Interviewer: The target is a CENP-V/GFA domain-containing protein from Paracoccaceae: MTRITCPCGRTALDLTGPPILAATCHCTSCRTAAGQLAALPGALPVTDANGGTPYVLWRKDRAAVTRGAEGLREHKLTAKGSRRAVASCCNAPMYLEFKGGHWLSLYAARFDPPPPMQTRTMLMDAPPGSVPEDGIPGARRQSFGFMTKLLGAWAATGFRFFKMAPMPPLEEPR

The starting minibinder is: MKKLTPFQRKVLKAALENYKQQGEPLIAYIAVRVILGADIDDPKSYDEFKKIMDEIADELLEKLA

The two are predicted to dock like this:
Amino acid sequence: MTRITCPCGRTALDLTGPPILAATCHCTSCRTAAGQLAALPGALPVTDANGGTPYVLWRKDRAAVTRGAEGLREHKLTAKGSRRAVASCCNAPMYLEFKGGHWLSLYAARFDPPPPMQTRTMLMDAPPGSVPEDGIPGARRQSFGFMTKLLGAWAATGFRFFKMAPMPPLEEPR
Amino acid sequence: MKKLTPFQRKVLKAALENYKQQGEPLIAYIAVRVILGADIDDPKSYDEFKKIMDEIADELLEKLA
Repeated sequence: MTRITCPCGRTALDLTGPPILAATCHCTSCRTAAGQLAALPGALPVTDANGGTPYVLWRKDRAAVTRGAEGLREHKLTAKGSRRAVASCCNAPMYLEFKGGHWLSLYAARFDPPPPMQTRTMLMDAPPGSVPEDGIPGARRQSFGFMTKLLGAWAATGFRFFKMAPMPPLEEPR
Repeated sequence: MKKLTPFQRKVLKAALENYKQQGEPLIAYIAVRVILGADIDDPKSYDEFKKIMDEIADELLEKLA
């Protein structure tokens, strides 16, 4: 069992089984959200040196908020899009959740230590020259290996749908 | 449609049915790319991505029936 926490320890998730994979996303949405979240009081950045956001993908049926659920707040870029759970005690993002997905994208910054990234995704959105060749395989969108692992994890759930608990909206930074 | 294993058919059908039920195109797009090897155009936005999936999902589900 693996536990991840916000920086002050008031919010925690317990994780069982292995991760699906570790990937750094360079999409425009992840970059925009990272900037908005970094503007919150006391927030620590969640991006790497290249502007990507490192995530550890985990099955939703293997992840549970076990401490501080009452402090989680929802951050959304659009009314109908994905949502980010933010621990309001530290203004620390905990996970990104896609509607209808079987996985959470857990912020790698919450892990101690953060795991190494296996791939970069959505390089088509990365600013030109922002991602030098550094030995980590990158893809314009998602690599075949990324997609295969994600589908395999879904099959392992029995093709089930999962949704994390609702949470109040996060107050926007000024 | 190309010859698919029973597992590939099960995964693809489940992914397309999920799209029809939930409206979120990501897992269906991934399944189509992985299983069918389809070179779906690279969409420039979420709305374009959803439009592509709306156009092909019913046809593919019919062929999988």

Designer: All structures and binding effects here are computed, not measured, and may be mistaken.

Interviewer: Does Pro43Ala make this binder a better binder?

Designer: No, it's predicted to be about the same. The binder's loop proline rests against target Arg141, and alanine gives that up. Contacts appear elsewhere, with target Gly100 and Trp103, and may compensate. The starting design remains the running best.

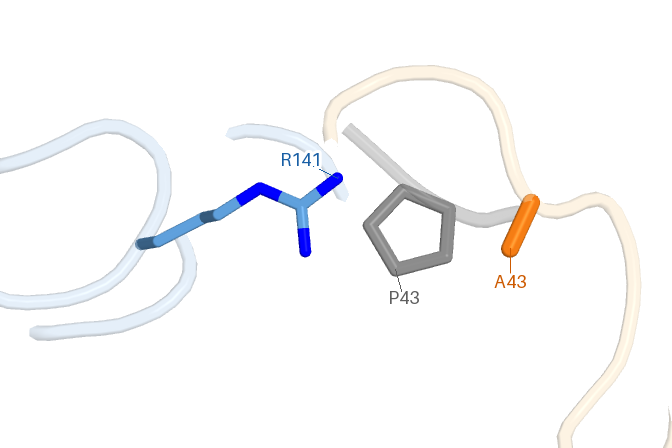
Pro43Ala beside target Arg141, with the old side chain gray, the new one orange and the target's residues blue. Each close-up shows one of several predicted models, with close polar atoms joined by dashes; the text goes by what most predictions agree on, which may be fewer bonds.

Interviewer: If the Ile27Trp variant were made, would it lose grip on the target?

Designer: Yes, its predicted grip would loosen greatly. Ile27, in the binder's second helix, sits against target Leu151 and Trp154. With tryptophan, no reliable bound arrangement emerges, perhaps because the large ring lacks room.

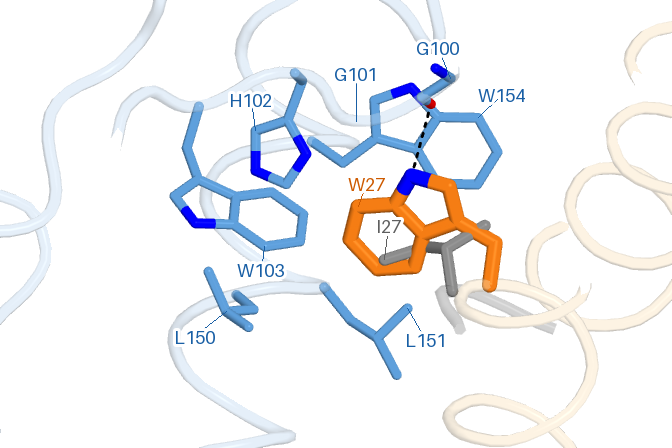
Ile27Trp among target His102, Trp103, Leu151 and Trp154.

Interviewer: Tell me whether the Gln22Glu variant gains or loses affinity.

Designer: Neither; predicted affinity is essentially unchanged. Gln22, in the binder's first helix, touches target Phe161, while the charged glutamate finds no lasting partner. Other contacts come and go, with binder Ile27 reaching more of the target, which may even things out.

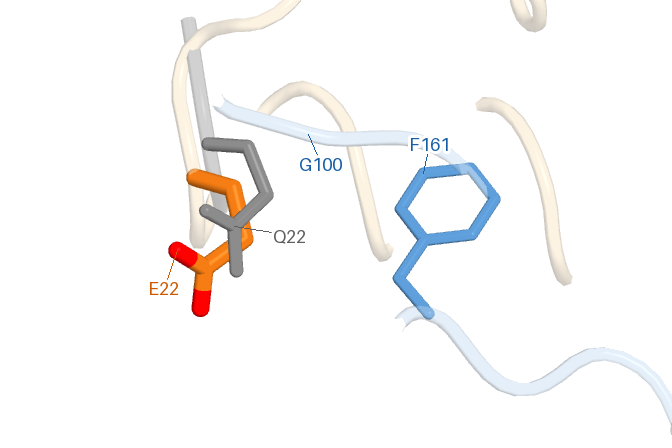
Gln22Glu near target Gly100 and Phe161.

Interviewer: Explain how Tyr29Val changes binding.

Designer: It leaves predicted binding about as is. This second-helix tyrosine only grazes target Arg141, and valine makes no steady contact, so the ring seems to contribute little.

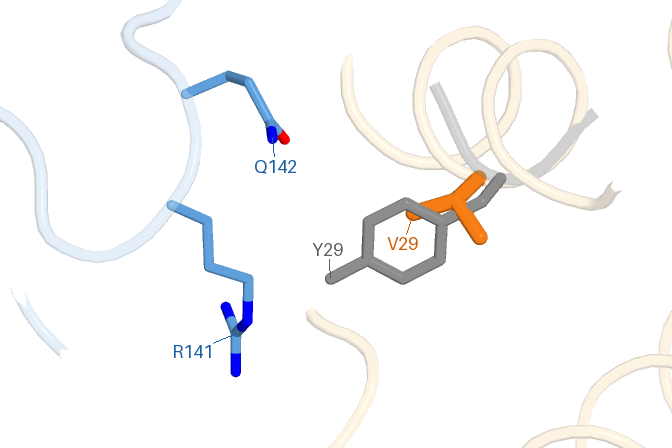
Tyr29Val near target Arg141 and Gln142.

Interviewer: Does Gln21Met + Glu24Val + Ile30Val make a better binder?

Designer: No, a far worse one is predicted, with no dependable placement. Binder Gln21 has no steady partner, but loop residue Glu24 meets target Lys99, and second-helix Ile30 meets target Met147 and Leu151. Removing a complementary charge or shrinking a hydrophobic side chain could each hurt.

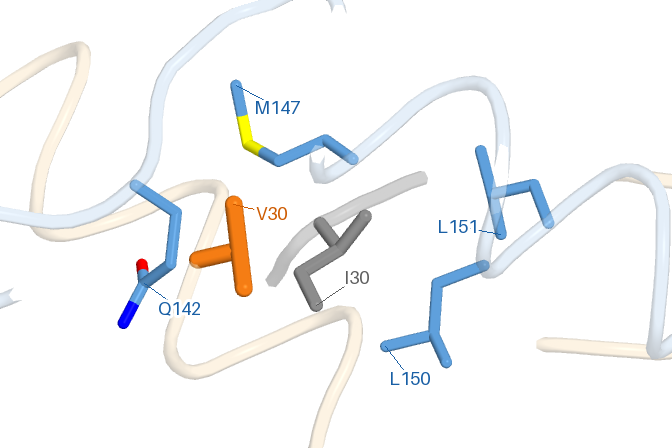
Ile30Val, overlaid on the earlier design's pose, with target Met147, Leu150 and Leu151.

Interviewer: Would an Ala14Ile + Leu26Asn + Ser45Asp design lose grip?

Designer: No, its modelled grip stays about the same. In the binder's first helix, Ile14 meets target Trp154 and Phe159, as alanine does. In the second, Leu26 leans on target Trp103, whereas asparagine only brushes it and Phe98. Binder loop position 45 has no lasting contact either way. The start is still the running best.

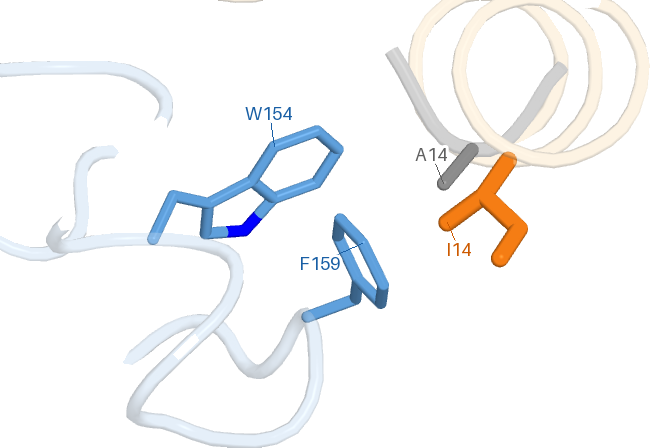
Ala14Ile beside target Trp154 and Phe159.

Interviewer: Does Asn18Met + Val34Met + Pro43Thr gain or lose affinity?

Designer: It loses predicted affinity, and its position on the target becomes uncertain. In the running best, binder Asn18 touches target Trp154, Pro43 touches target Arg141, and Val34 nestles among target Phe144, Met147 and Leu151. A longer methionine might crowd that patch, but no mutation is isolated.

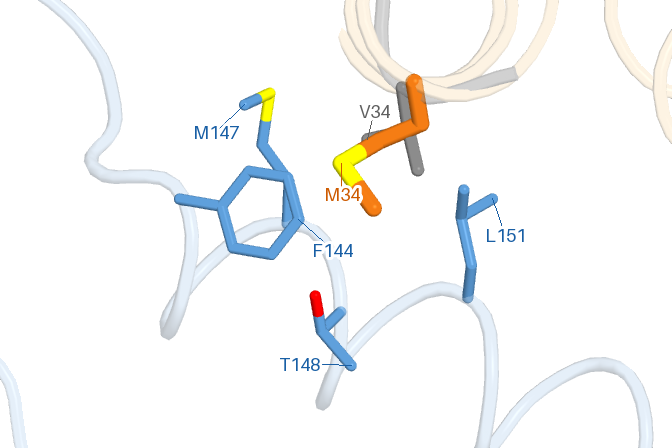
Val34Met with target Phe144, Met147 and Leu151.

Interviewer: How does Ile27Asn change binding?

Designer: It boosts predicted binding greatly. Isoleucine offers only hydrophobic contact with target Leu151 and Trp154. Asparagine keeps Trp154, lies against the target loop at Gly101 and His102, and hydrogen-bonds to His102 and the Gly100 backbone. A small amide apparently suits this boundary between greasy helix and polar loop. This design becomes the running best.

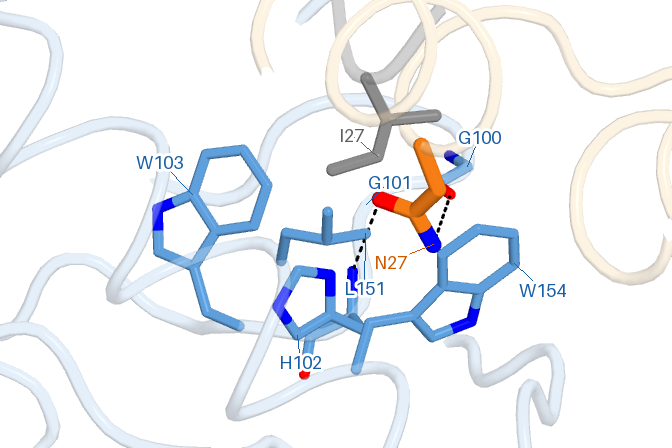
Ile27Asn with target Gly100, Gly101, His102 and Trp154.

Interviewer: Does adding Asn18Phe + Asn27Thr + Arg33Leu make it better?

Designer: No, far worse in the prediction, with no settled binding mode. The mutations remove the binder amides that hydrogen-bond to the target, Asn18 to the Phe159 backbone and Asn27 to Gly100 and His102, along with an arginine touching target Met147. Losing those bonds is a plausible cause, though unproven.

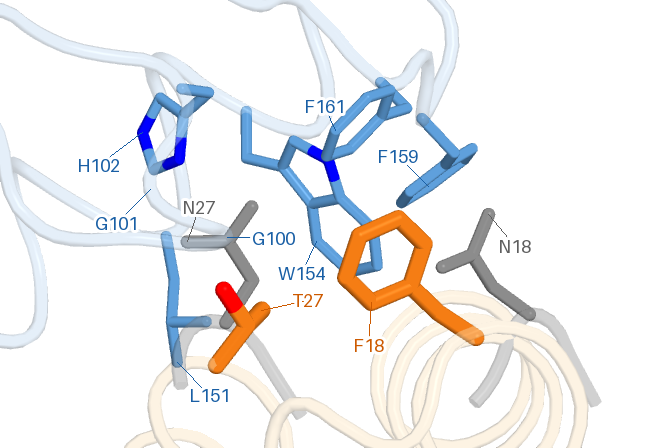
Asn27Thr and Asn18Phe with target Gly100, His102, Trp154 and Phe159.

Interviewer: If Ala15Leu + Glu24Asp + Leu26Gln were made, would it lose grip?

Designer: Yes, its computed grip would loosen sharply, leaving no trustworthy complex. Binder Ala15 lies against target Trp154, where leucine may be too big. Binder Glu24 forms a salt bridge with target Lys99, which the shorter aspartate may struggle to reach. Glutamine also replaces a leucine touching target Phe98 and Trp103. Any of these could matter.

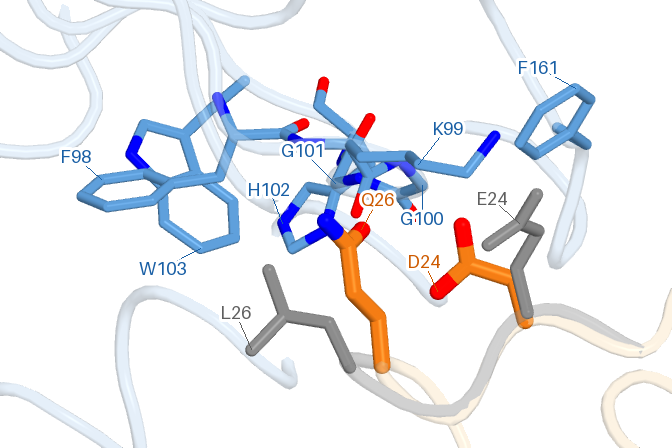
Glu24Asp and Leu26Gln, overlaid on the earlier design's pose, with target Phe98, Lys99 and Trp103.

Interviewer: Tell me whether Asn18Ile + Arg33Met + Tyr46Trp gains or loses affinity.

Designer: It is expected to lose affinity. Binder Ile18 touches target Trp154 and Phe159, but its side chain cannot hydrogen-bond as asparagine's can. Binder Met33 only skims target Met147, and third-helix Trp46 drops tyrosine's contacts with target Lys80 and Lys99. The cost may be shared.

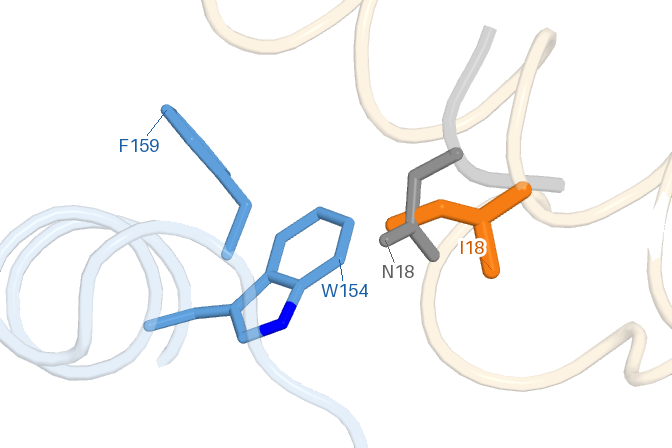
Asn18Ile beside target Trp154 and Phe159.

Interviewer: Explain briefly how Asn18Arg + Ile30Gln + Val32Ala changes binding.

Designer: It erodes predicted binding severely, and the binder cannot be placed with confidence. Binder Ile30 sits among target Trp103, Met147, Leu150 and Leu151, probably a poor home for polar glutamine. The binder also gives up its hydrogen-bonding Asn18, while Val32 has no regular target contact to lose.

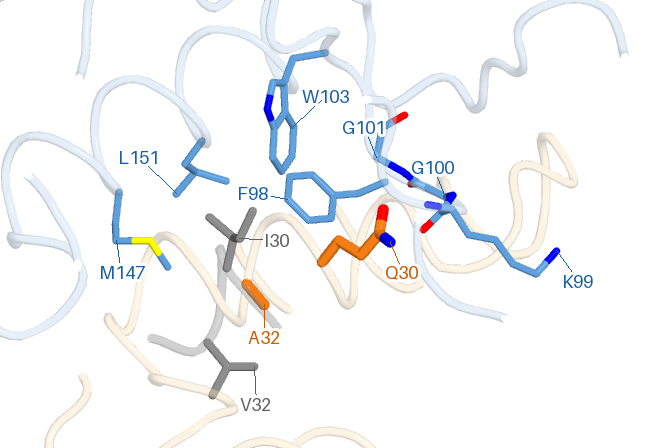
Ile30Gln and Val32Ala, overlaid on the earlier design's pose, with target Trp103, Met147 and Leu151.

Interviewer: Does Gln22His + Arg33Lys + Pro43Tyr make a better binder?

Designer: Yes, it is predicted to. Binder His22 rests on target Phe161, which glutamine only brushes in the running best. Lysine keeps the contact with target Met147 without arginine's close approach to the like-charged target Arg141. Tyrosine reaches target Met124 and hydrogen-bonds to Asp125, where proline has no partner. The backbone hydrogen bonds made by binder Asn18 and Asn27 lapse, however. No single mutation can take the credit, and all three join Ile27Asn in the running best.

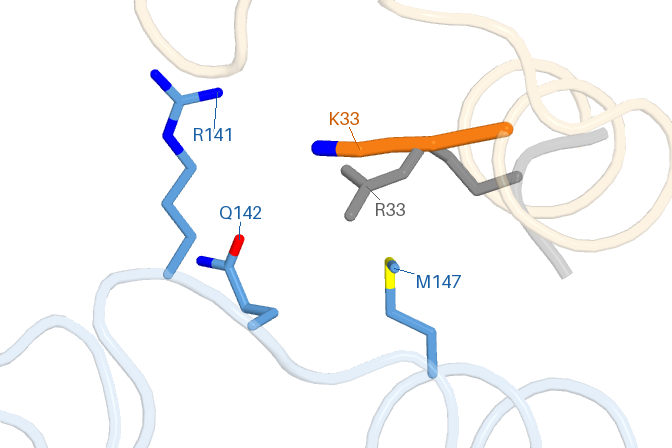
Arg33Lys with target Arg141, Gln142 and Met147.

Interviewer: Would Lys10Tyr + Lys33Leu + Asp47Leu lose grip?

Designer: Yes, its predicted grip would loosen a great deal. Binder position 10, in the first helix, still meets target Phe159. But Leu33 hardly reaches target Met147, and third-helix Leu47 loses aspartate's salt bridge to target Lys80. Those losses may contribute, although new contacts form elsewhere.

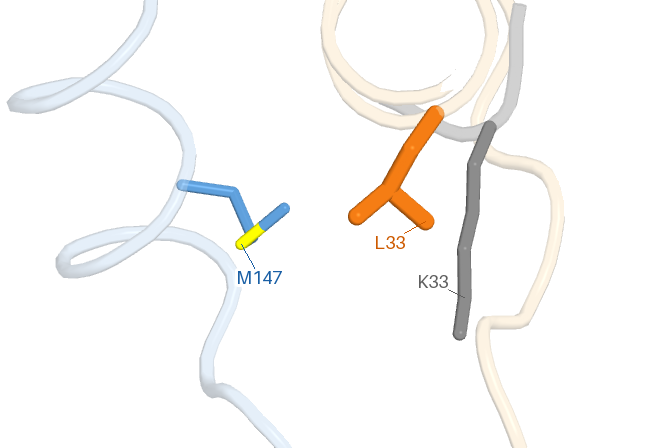
Lys33Leu beside target Met147.

Interviewer: Tell me whether Ile30Met gains or loses affinity.

Designer: It gains predicted affinity. In the running best, isoleucine touches target Met147 and Leu151; methionine keeps both and adds Trp103 and Leu150. Its longer, flexible chain seems to fill this hydrophobic patch better. Binder Asp41 also gains a salt bridge to target Arg141, while the one from binder Asp47 to target Lys80 goes. Met30 is carried into the running best.

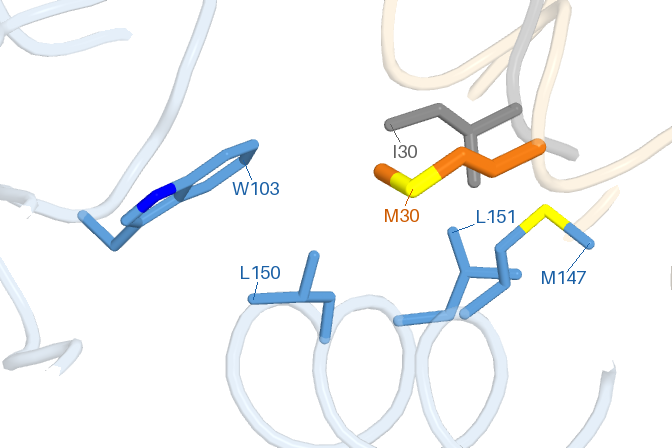
Ile30Met among target Trp103, Met147, Leu150 and Leu151.

Interviewer: How does Met30Leu change binding?

Designer: It erodes modelled binding. Leucine retains target Met147, Leu150 and Leu151 but misses Trp103. Since leucine and isoleucine both trail methionine, reach and shape appear to matter beyond hydrophobicity alone.

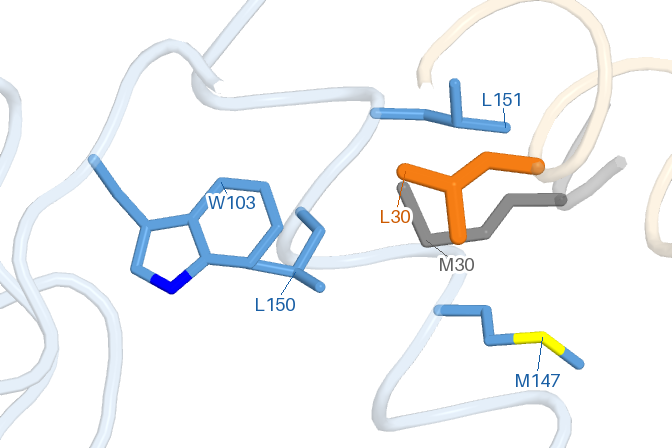
Met30Leu among target Trp103, Met147, Leu150 and Leu151.

Interviewer: Does Glu24Arg + Ala31Lys + Val34Met make a better binder?

Designer: No, a far worse one is predicted, without a credible docked position. Arginine reverses the charge facing target Lys99, lysine replaces a small side chain against the greasy target Leu151, and methionine adds length by target Met147. Repulsion, a buried charge and crowding are all possible causes.

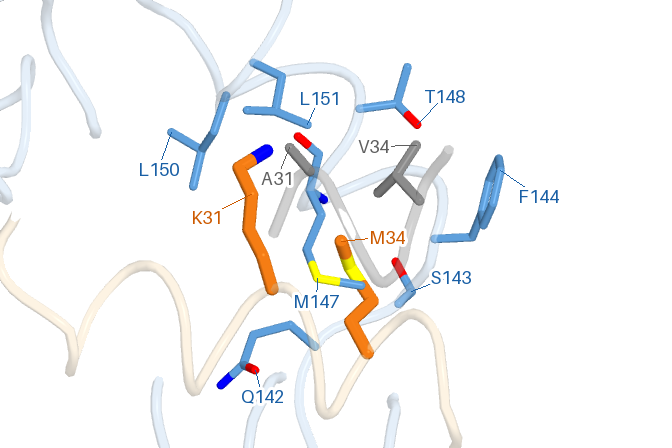
Val34Met and Ala31Lys, overlaid on the earlier design's pose, with target Phe144, Met147 and Leu151.

Interviewer: If the Glu24Gly variant were made, would it lose grip?

Designer: Yes, its expected grip would loosen drastically, and no clear bound structure remains. Glutamate pairs with target Lys99 and also touches target Gly100 and Phe161. Glycine has no side chain to do this and may make the binder's loop floppier.

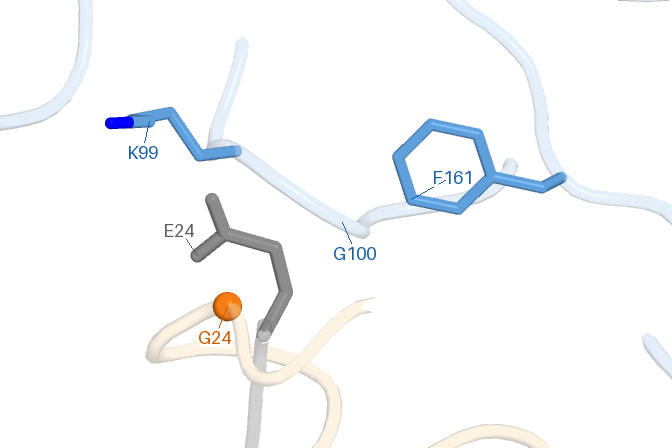
Glu24Gly, overlaid on the earlier design's pose, with target Lys99, Gly100 and Phe161.

Interviewer: Does Leu26Asn gain or lose affinity?

Designer: It loses a great deal of predicted affinity, and its placement becomes unreliable. Leucine's contact with target Trp103 may matter here. Yet the same mutation is tolerated in the starting design alongside Ala14Ile + Ser45Asp, so its cost seems to depend on the surrounding sequence. The contacts don't settle why.

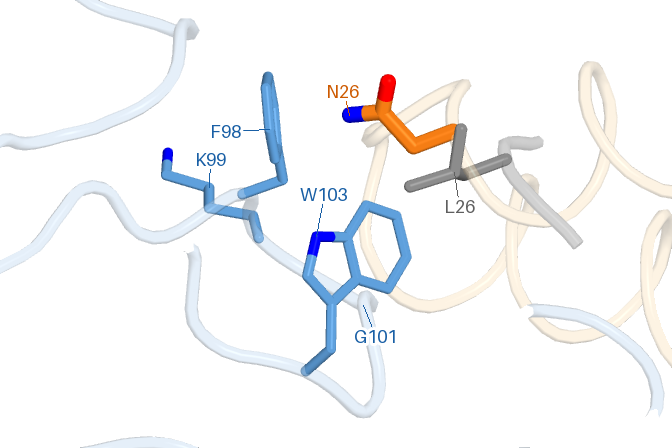
Leu26Asn near target Phe98, Lys99 and Trp103.

Interviewer: Which design is best overall?

Designer: The one carrying Gln22His + Ile27Asn + Ile30Met + Arg33Lys + Pro43Tyr. It is predicted to bind far better than the start, with a confidently modelled interface.

Its sequence is: MKKLTPFQRKVLKAALENYKQHGEPLNAYMAVKVILGADIDDYKSYDEFKKIMDEIADELLEKLA

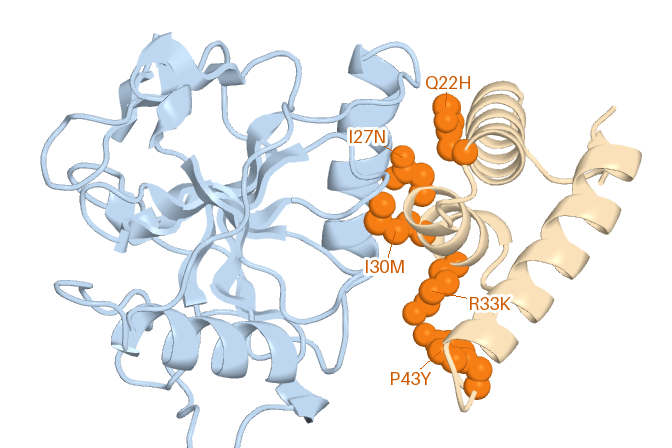
The whole final complex, with the target pale blue, the binder pale orange and side chains that differ from the start as orange spheres.

Interviewer: What does this target want from a binder?

Designer: The predictions favor hydrophobic cover for target Trp103, Met147, Leu150 and Leu151. The binder's second helix supplies it through a flexible Met30, flanked by Leu26, a small Ala31 and Val34. The first helix lines target Trp154, Ala155, Phe159 and Phe161, using residues such as Phe7, Val11, Ala15, Asn18 and His22.

Beside the target's loop, they favor polar side chains: glutamate at binder position 24, facing target Lys99, and asparagine at 27. That asparagine gives the largest predicted gain, although in the final design it rests on target Trp154 without steady hydrogen bonds, so those bonds may not be the whole explanation. Binder His22, Lys33 and Tyr43 are supported only as a group.

The predictions argue against a bulky ring at binder position 27, stripping the side chain from 24, replacing Met30 with a branched residue and, in the final sequence, trading Leu26 for asparagine.